# Nanobody variants against a Pseudomonas CdiI protein

The target is a CdiI immunity protein domain-containing protein from Pseudomonas.

Target sequence: MLPTPADIDALIGFLPQLYPNGVPIEAYTFKEPHPWPIYAKVVDDFYEQARKDCWLDIDYRPTADRLVSEPGAIEQASLAQLQSLVTYYVRGERFCDGHWGTMIAKGYVQRLLTRLAQLREAM

Starting nanobody, numbered sequentially along the chain: QLQLVESGGGLVQAGGSMRLSCAASGSISDYLMGWHRQAPGKQRELVAAIKNGKVLYDDSVKGRFTISRDNTKNTVYLQMNSLKVEDTAVYYCARSDTVWPYEPAYWGQGTQVTVSS

Predicted complex (target, then binder):
């Protein structure tokens, strides 16, 4: 099932919090005794929202792999394709500690949320 | 709803060993999983946590307890060795939605561990 306008609003509301003045926040730190990075609260809150069932696409890999590899693809993505991309961002943490923070720092989350806001505006 | 069900608790003599299991009704592979305990008259405290094969232990159990998981069985384990009377508590399995292990989102009902001298 695709996310609703309310689901979209809940996610895109993070854009100014994660990218104040267009610049990514410091997403995580290393804090003893934890052997994994500890994320800023806003990052945890964003990914808590992003892992809700409305953003889950269990068959996300082919679509998400294409979106991240092809220049400009995210900026042209449909809502269904963005759903796949959200799943990709969420699940990457189980393979690489710090993945959530990297997606924010490198601007991939910014591109996702910007495109999602464009789609929301056209609704 | 995710359900977490602990088993394996009971009575054990000091110096003994015990293994707790936590069966999850859904996938746990993407999540930080933990064991907490609550001794009589005390606050519930984190005992151990596991994420992506990396582990965190409370200092009081380090070297004696081992947390592990089997994602194919959606099961988390706590192997407790060299048990002490002060390990007596209700032990809870928990799942966190974040990497912060101290405030999990889901709790099991708990299993009693009693260590007698």
């Amino acid at each position: 099932m695709l996310p609703t306008p309310a689901d979209i609003d809940a996610l895109i509301g993070f854009l100014p919090q994660l990218y104040p003045n267009g610049v990514p926040i410091e997403a995580y730190t290393f804090k003893e005794p934890h052997p994994w990075p500890i994320y800023a609260k806003v990052v945890d809150d964003f990914y808590e929202q992003a892992r809700k069932d409305c953003w889950l696409d269990i068959d996300y890999r082919p679509t998400a792999d294409r979106l991240v590899s092809e220049p400009g693809a995210i900026e042209q993505a449909s809502l269904a394709q963005l759903q796949s991309l959200v799943t990709y961002y969420v699940r990457g943490e189980r393979f690489c500690d710090g993945h959530w923070g990297t997606m924010i720092a490198k601007g991939y989350v910014q591109r996702l949320l910007t495109r999602l806001a464009q789609l929301r505006e056209a609704m | 709803q995710l359900q977490l069900v602990e088993s394996g608790g009971g009575l054990v003599q000091a110096g003994g060993s015990m293994r707790l299991s936590c069966a999850a009704s859904g996938s746990i592979s993407d999540y930080l999983m933990g064991w907490h305990r609550q001794a009589p008259g005390k606050q519930r405290e984190l005992v151990a946590a596991i994420k992506n094969g990396k582990v965190l232990y409370d200092d009081s159990v380090k070297g004696r307890f081992t947390i592990s998981r089997d994602n194919t069985k959606n099961t988390v384990y706590l192997q407790m060795n060299s048990l002490k009377v002060e390990d007596t508590a209700v032990y809870y399995c928990a799942r966190s939605d974040t990497v912060w292990p101290y405030e999990p989102a889901y709790w099991g009902q708990g299993t009693q561990v009693t260590v007698s001298s």

All structures and outcomes here are computed predictions, and none has been measured in an experiment.

## CDR3 and the target's loop

Q: Binder Val99 lies against target Trp36, Ile38 and Tyr39, and its backbone hydrogen-bonds to Trp36. What does Val99 to Thr do?

A: Predicted affinity rises, and this variant becomes the parent, the design that further edits build on and are compared with. Thr99 gives up packing against Trp36 and Ile38 but keeps the backbone bond and adds a hydrogen bond to the Tyr39 backbone. Its hydroxyl probably satisfies a polar group that valine cannot.

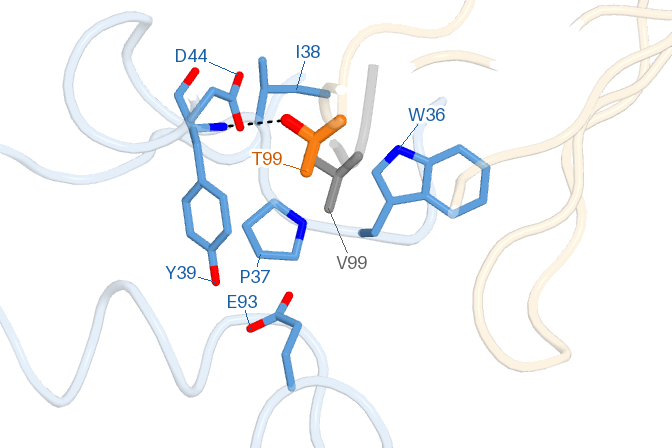
Val99 to Thr, with the old side chain gray, the new one orange, and target residues including Trp36, Ile38 and Tyr39 blue. Dashes in these pictures mark polar contacts in a single prediction; the discussion ignores those that don't recur across predictions.

## Around target Trp36

Q: Binder Leu32 rests on target Trp36, while binder Val55 only grazes Pro35 and Trp36. How do Leu32 to Phe and Val55 to Phe fare together?

A: The variant ranks far worse, and no reliable complex is predicted. The larger rings may crowd Trp36, though neither edit is tested alone.

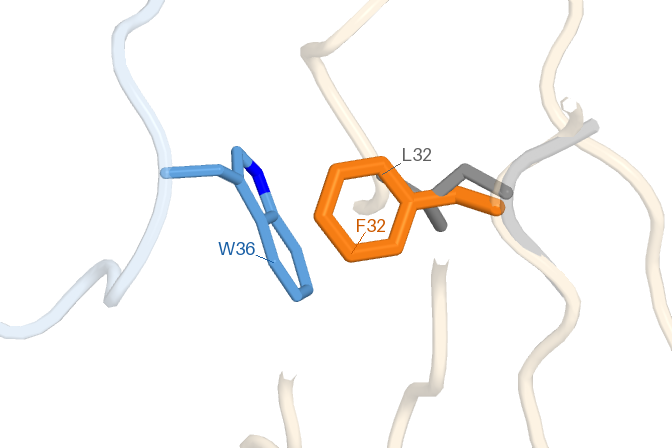
Leu32 to Phe beside target Trp36, overlaid on the parent's pose.

Q: In CDR2, Leu56 touches target Pro33 and Trp36. What follows from Leu56 to Tyr?

A: Predicted affinity falls steeply. Tyr56 keeps Pro33 but trades Trp36 for target His34, which binder Trp100 stops touching. The ring seems a poor fit for the space leucine fills.

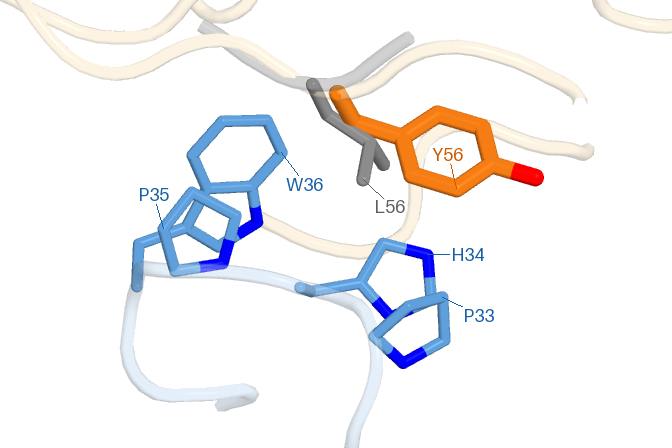
Leu56 to Tyr near target Pro33, His34 and Trp36.

Q: What about Leu56 to Lys, at the same contact with target Pro33 and Trp36?

A: It scores far below the parent and cannot be placed with confidence. A charged, flexible chain is probably ill suited to covering these nonpolar rings.

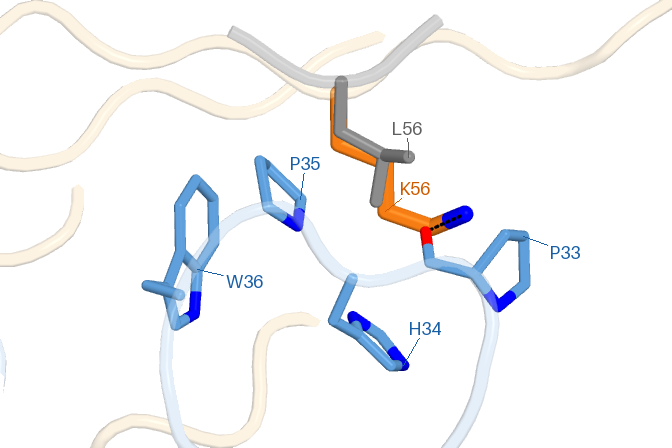
Leu56 to Lys alongside the target loop from Pro33 to Trp36.

## The charged patch and its surroundings

Q: Binder Asn52 hydrogen-bonds to target Asp97 and the Glu93 backbone and leans on Arg94. Binder Trp100 touches target His34 and Ile38. What happens with Asn52 to Asp plus Trp100 to Ser?

A: The pair is predicted to weaken binding greatly, leaving the pose uncertain. Aspartate may be repelled by the target's acids, and serine removes a broad packing surface; either could be responsible.

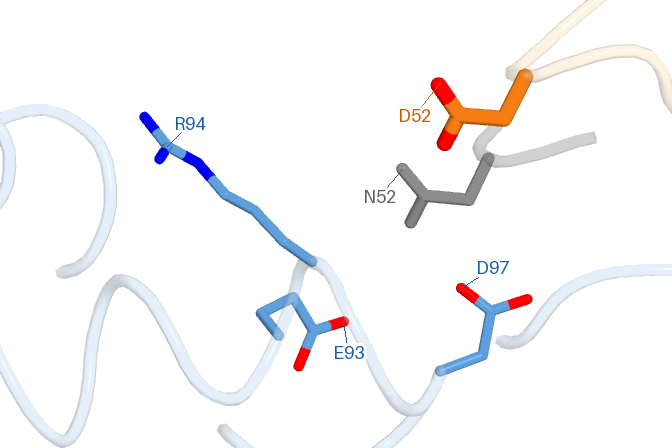
Asn52 to Asp among target Glu93, Arg94 and Asp97.

Q: How does Asn52 to Tyr fare, replacing the amide that bonds to target Glu93 and Asp97?

A: It ranks worse than the parent. Tyr52 still touches target Arg94, but both hydrogen bonds disappear, as do binder Lys51's salt bridges to Glu93 and Asp97. The bulky ring appears to disturb its neighbour too.

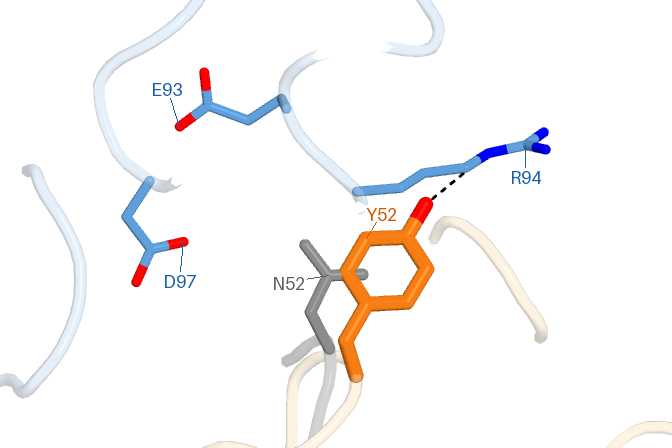
Asn52 to Tyr with target Glu93, Arg94 and Asp97.

Q: Binder Asp30 forms a salt bridge with target Arg94 and a backbone hydrogen bond to Arg51. Binder Lys51 lies on target Trp36 and pairs with Glu93 and Asp97. What do Asp30 to Tyr and Lys51 to Glu do?

A: Predicted affinity falls sharply, and no dependable pose emerges. Both edits remove complementary charges, and the new glutamate probably faces two acids, but their effects cannot be separated.

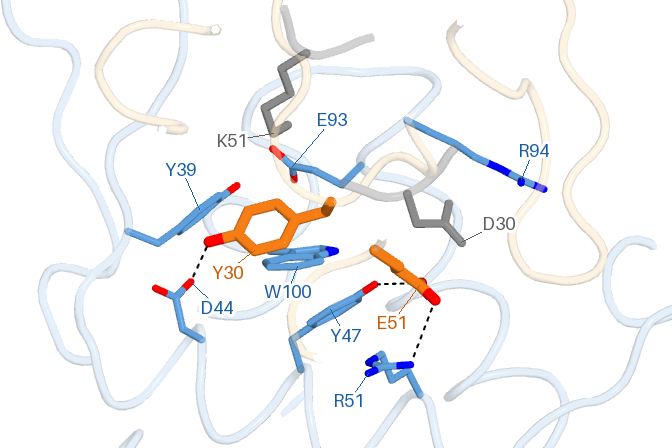
Asp30 to Tyr and Lys51 to Glu, with target residues including Arg51, Glu93 and Arg94.

Q: Binder Asn52 can donate hydrogen bonds to target Asp97 and the Glu93 backbone. What is the effect of Asn52 to Glu?

A: The variant is predicted to bind far more weakly, with its placement unresolved. Glutamate is longer, lacks the amide donor and brings negative charge to an acidic site, all plausible costs.

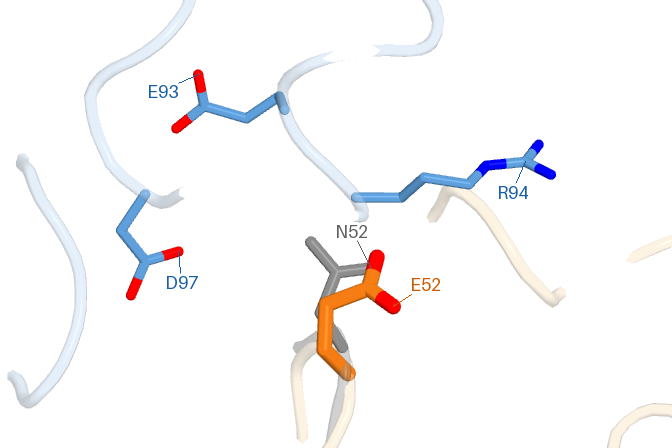
Asn52 to Glu near target Glu93, Arg94 and Asp97.

Q: Binder Lys51 combines packing on target Trp36 with salt bridges to Glu93 and Asp97. How does Lys51 to Met compare?

A: It ranks far worse. Met51 still touches Trp36 but cannot form the bridges, and binder Asn52 loses its contacts with target Glu93 and Arg94. In CDR1, Asp30's backbone bond shifts from target Arg51 to Tyr47, while binder Tyr31 gains a hydrogen bond to Arg51. Since methionine is similar in size, the missing charge is the likely cause.

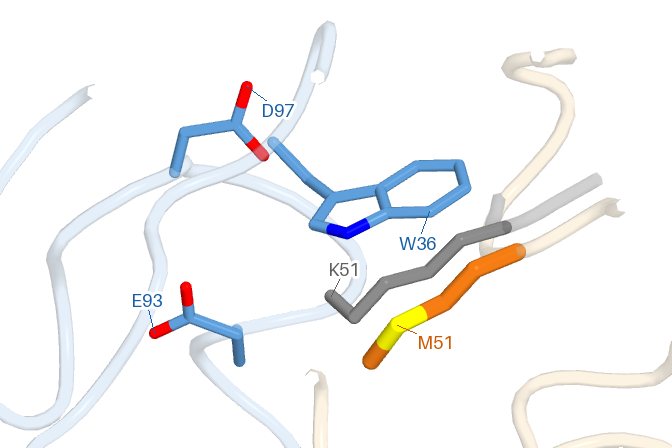
Lys51 to Met beside target Trp36, Glu93 and Asp97.

Q: Binder Lys54 lies along target Pro35 and Trp36 and pairs with Asp97, while binder Thr99 bonds to target Trp36 and Tyr39. What comes of Lys54 to Val with Thr99 to Val?

A: This combination scores far below the parent and yields no trustworthy pose. Valine already ranks below threonine at position 99, and losing the lysine's salt bridge may add to the cost.

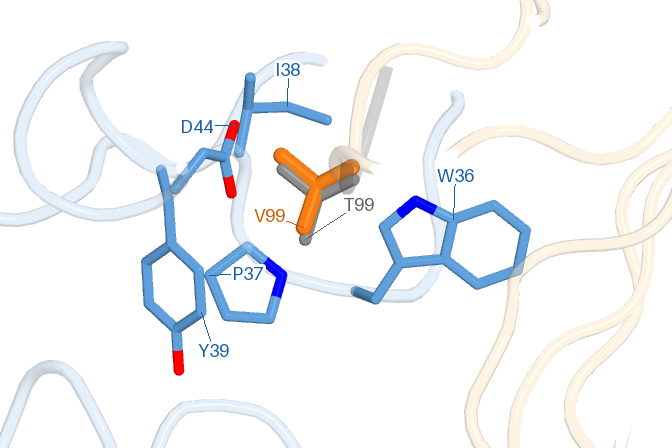
Thr99 to Val overlaid on the parent's pose, near target Trp36, Ile38 and Tyr39.

Q: Binder Asn52 and Lys54 both reach target Asp97, by a hydrogen bond and a salt bridge respectively. What about Asn52 to His with Lys54 to Ile?

A: Much weaker binding is predicted. His52 retains the bond to the target's Glu93 backbone and touches Glu93 and Arg94, while Ile54 covers Pro35 and Trp36. Neither engages Asp97, suggesting that packing does not replace those polar contacts.

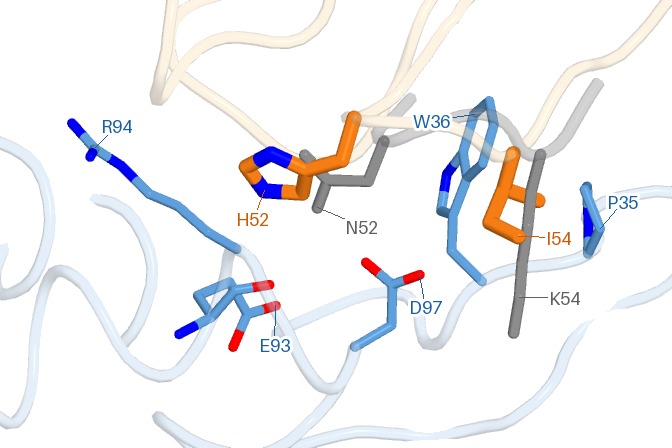
Asn52 to His and Lys54 to Ile, with target Pro35, Trp36, Glu93, Arg94 and Asp97.

## The aromatic contacts

Q: Binder Tyr102 packs against target His34 and hydrogen-bonds to it, and binder Thr99 bonds to the target's Tyr39 backbone. How do Thr99 to Val and Tyr102 to Ser fare?

A: They rank far worse, with no convincing complex. The likely reason is that CDR3 gives up two attachments to the target loop at once.

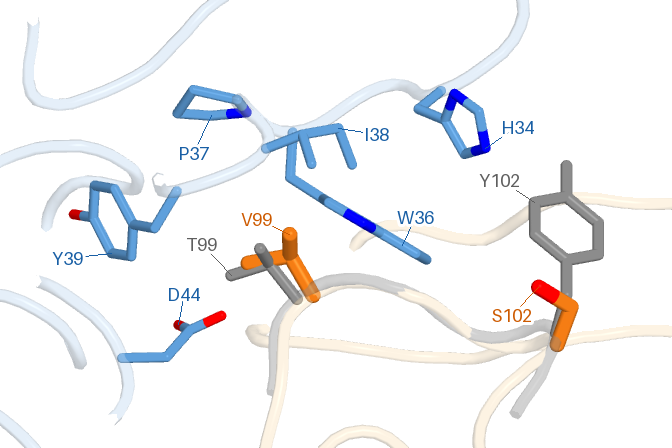
Thr99 to Val and Tyr102 to Ser overlaid on the parent's pose, near target His34, Trp36 and Tyr39.

Q: What if Tyr102 to Ser, at the contact with target His34, comes with Val55 to Thr, where the binder just brushes Pro35 and Trp36?

A: Predicted affinity falls. Thr55 remains peripheral and Ser102 makes no consistent contact, although binder Trp100 now reaches target Lys31 and binder Pro101 reaches Trp36. Losing the tyrosine is the likelier cause, but that edit is not isolated.

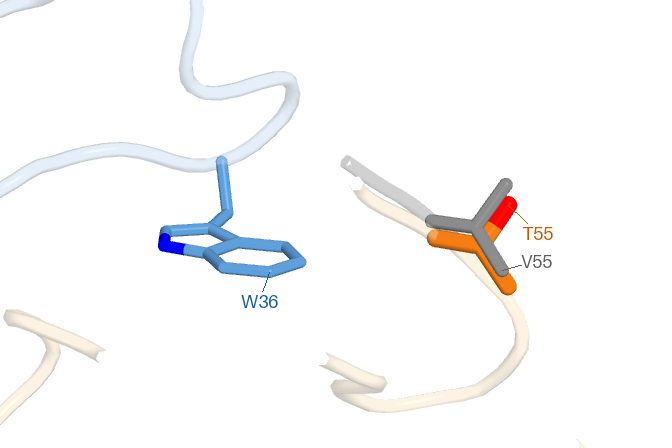
Val55 to Thr near target Trp36.

Q: Binder Tyr31 rests against target Arg51, and binder Ala49 against Trp36. What do Tyr31 to Trp and Ala49 to Met do?

A: The variant scores far below the parent, and its position on the target is uncertain. Both side chains grow, and methionine may not fit where alanine meets Trp36, though either edit could be at fault.

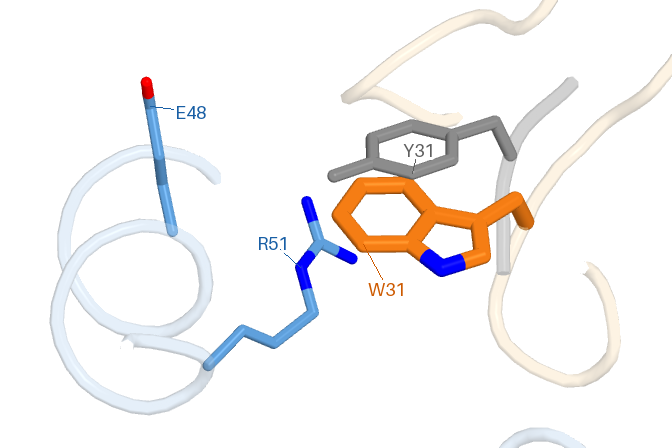
Tyr31 to Trp beside target Glu48 and Arg51.

## Along the target's helices

Q: In CDR3, Thr98 touches target Asp44. What follows from Thr98 to Ser?

A: This variant is predicted to bind more tightly and becomes the parent. Ser98 still touches Asp44, while binder Asn52 loses its hydrogen bond to target Asp97. These contacts do not explain the gain.

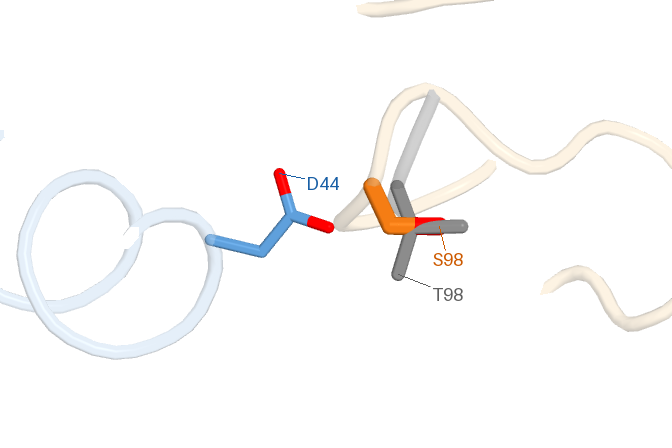
Thr98 to Ser next to target Asp44.

Q: Binder Asp30 engages target Arg51 and Arg94, and binder Asn52 contacts Arg94 and the Glu93 backbone. How do Asp30 to Gly and Asn52 to Asp compare with the parent?

A: Predicted affinity falls a long way, and the pose is unreliable. Glycine removes a salt bridge and may loosen CDR1, while an acid at position 52 is probably unfavorable again.

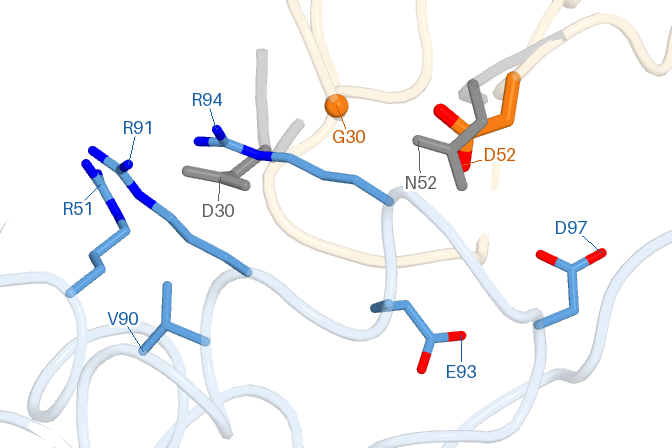
Asp30 to Gly and Asn52 to Asp, with target residues including Arg51, Glu93, Arg94 and Asp97.

Q: Binder Ser29 scarcely reaches target Arg94. The binder's own Asp97 lies against the like-charged target Glu48, and its backbone bonds to Arg51. What happens with Ser29 to Ile and Asp97 to Glu?

A: The pair ranks better, and both edits are kept. Ile29 packs against Arg94, Glu97 preserves the aspartate's contacts, including the nearby like charge, and binder Trp100 gains contact with target Lys31. Isoleucine may help by covering the arginine's hydrocarbon stem, but neither edit can be credited alone.

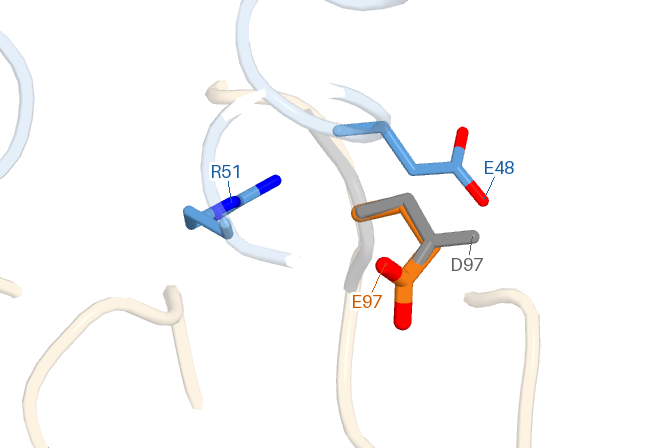
Binder Asp97 to Glu beside target Glu48 and Arg51.

## The whole interface

The best design overall carries Ser29 to Ile, Asp97 to Glu, Thr98 to Ser and Val99 to Thr. It ranks far better than the start, and its interface is predicted with confidence.

Final sequence: QLQLVESGGGLVQAGGSMRLSCAASGSIIDYLMGWHRQAPGKQRELVAAIKNGKVLYDDSVKGRFTISRDNTKNTVYLQMNSLKVEDTAVYYCARSESTWPYEPAYWGQGTQVTVSS

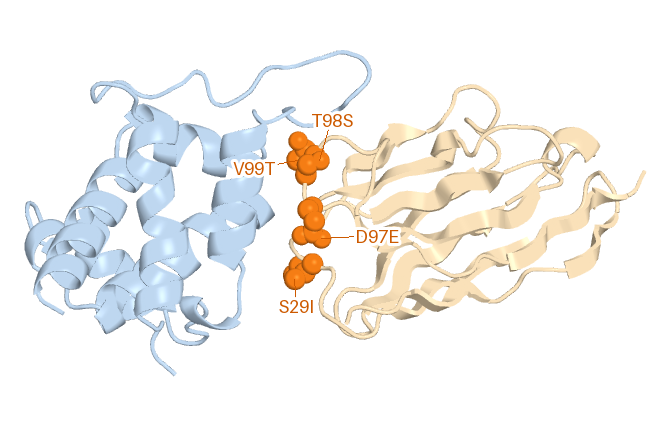
The final complex, with the target pale blue, the binder pale orange and side chains that differ from the start as orange spheres.

Around target Trp36, the predictions favor modestly sized nonpolar side chains: binder Leu32, Ala49 and Leu56. Facing target Glu93 and Asp97, they favor positive charge at binder Lys51 and probably Lys54, with a small neutral amide at Asn52.

In CDR3, they favor small hydroxyl side chains: Ser98 beside target Asp44, and Thr99, which in the final model bonds to the target backbone at Pro37 and Tyr39. Paired edits give less direct support to aromatic binder residues Trp100 and Tyr102 against target His34, and to nonpolar Ile29 and acidic Asp30 against target Arg94.

The predictions argue against acids at binder positions 51 and 52, a bulky ring at 52, removing the CDR2 lysines' charges, and adding bulk or charge to the nonpolar contacts around target Trp36.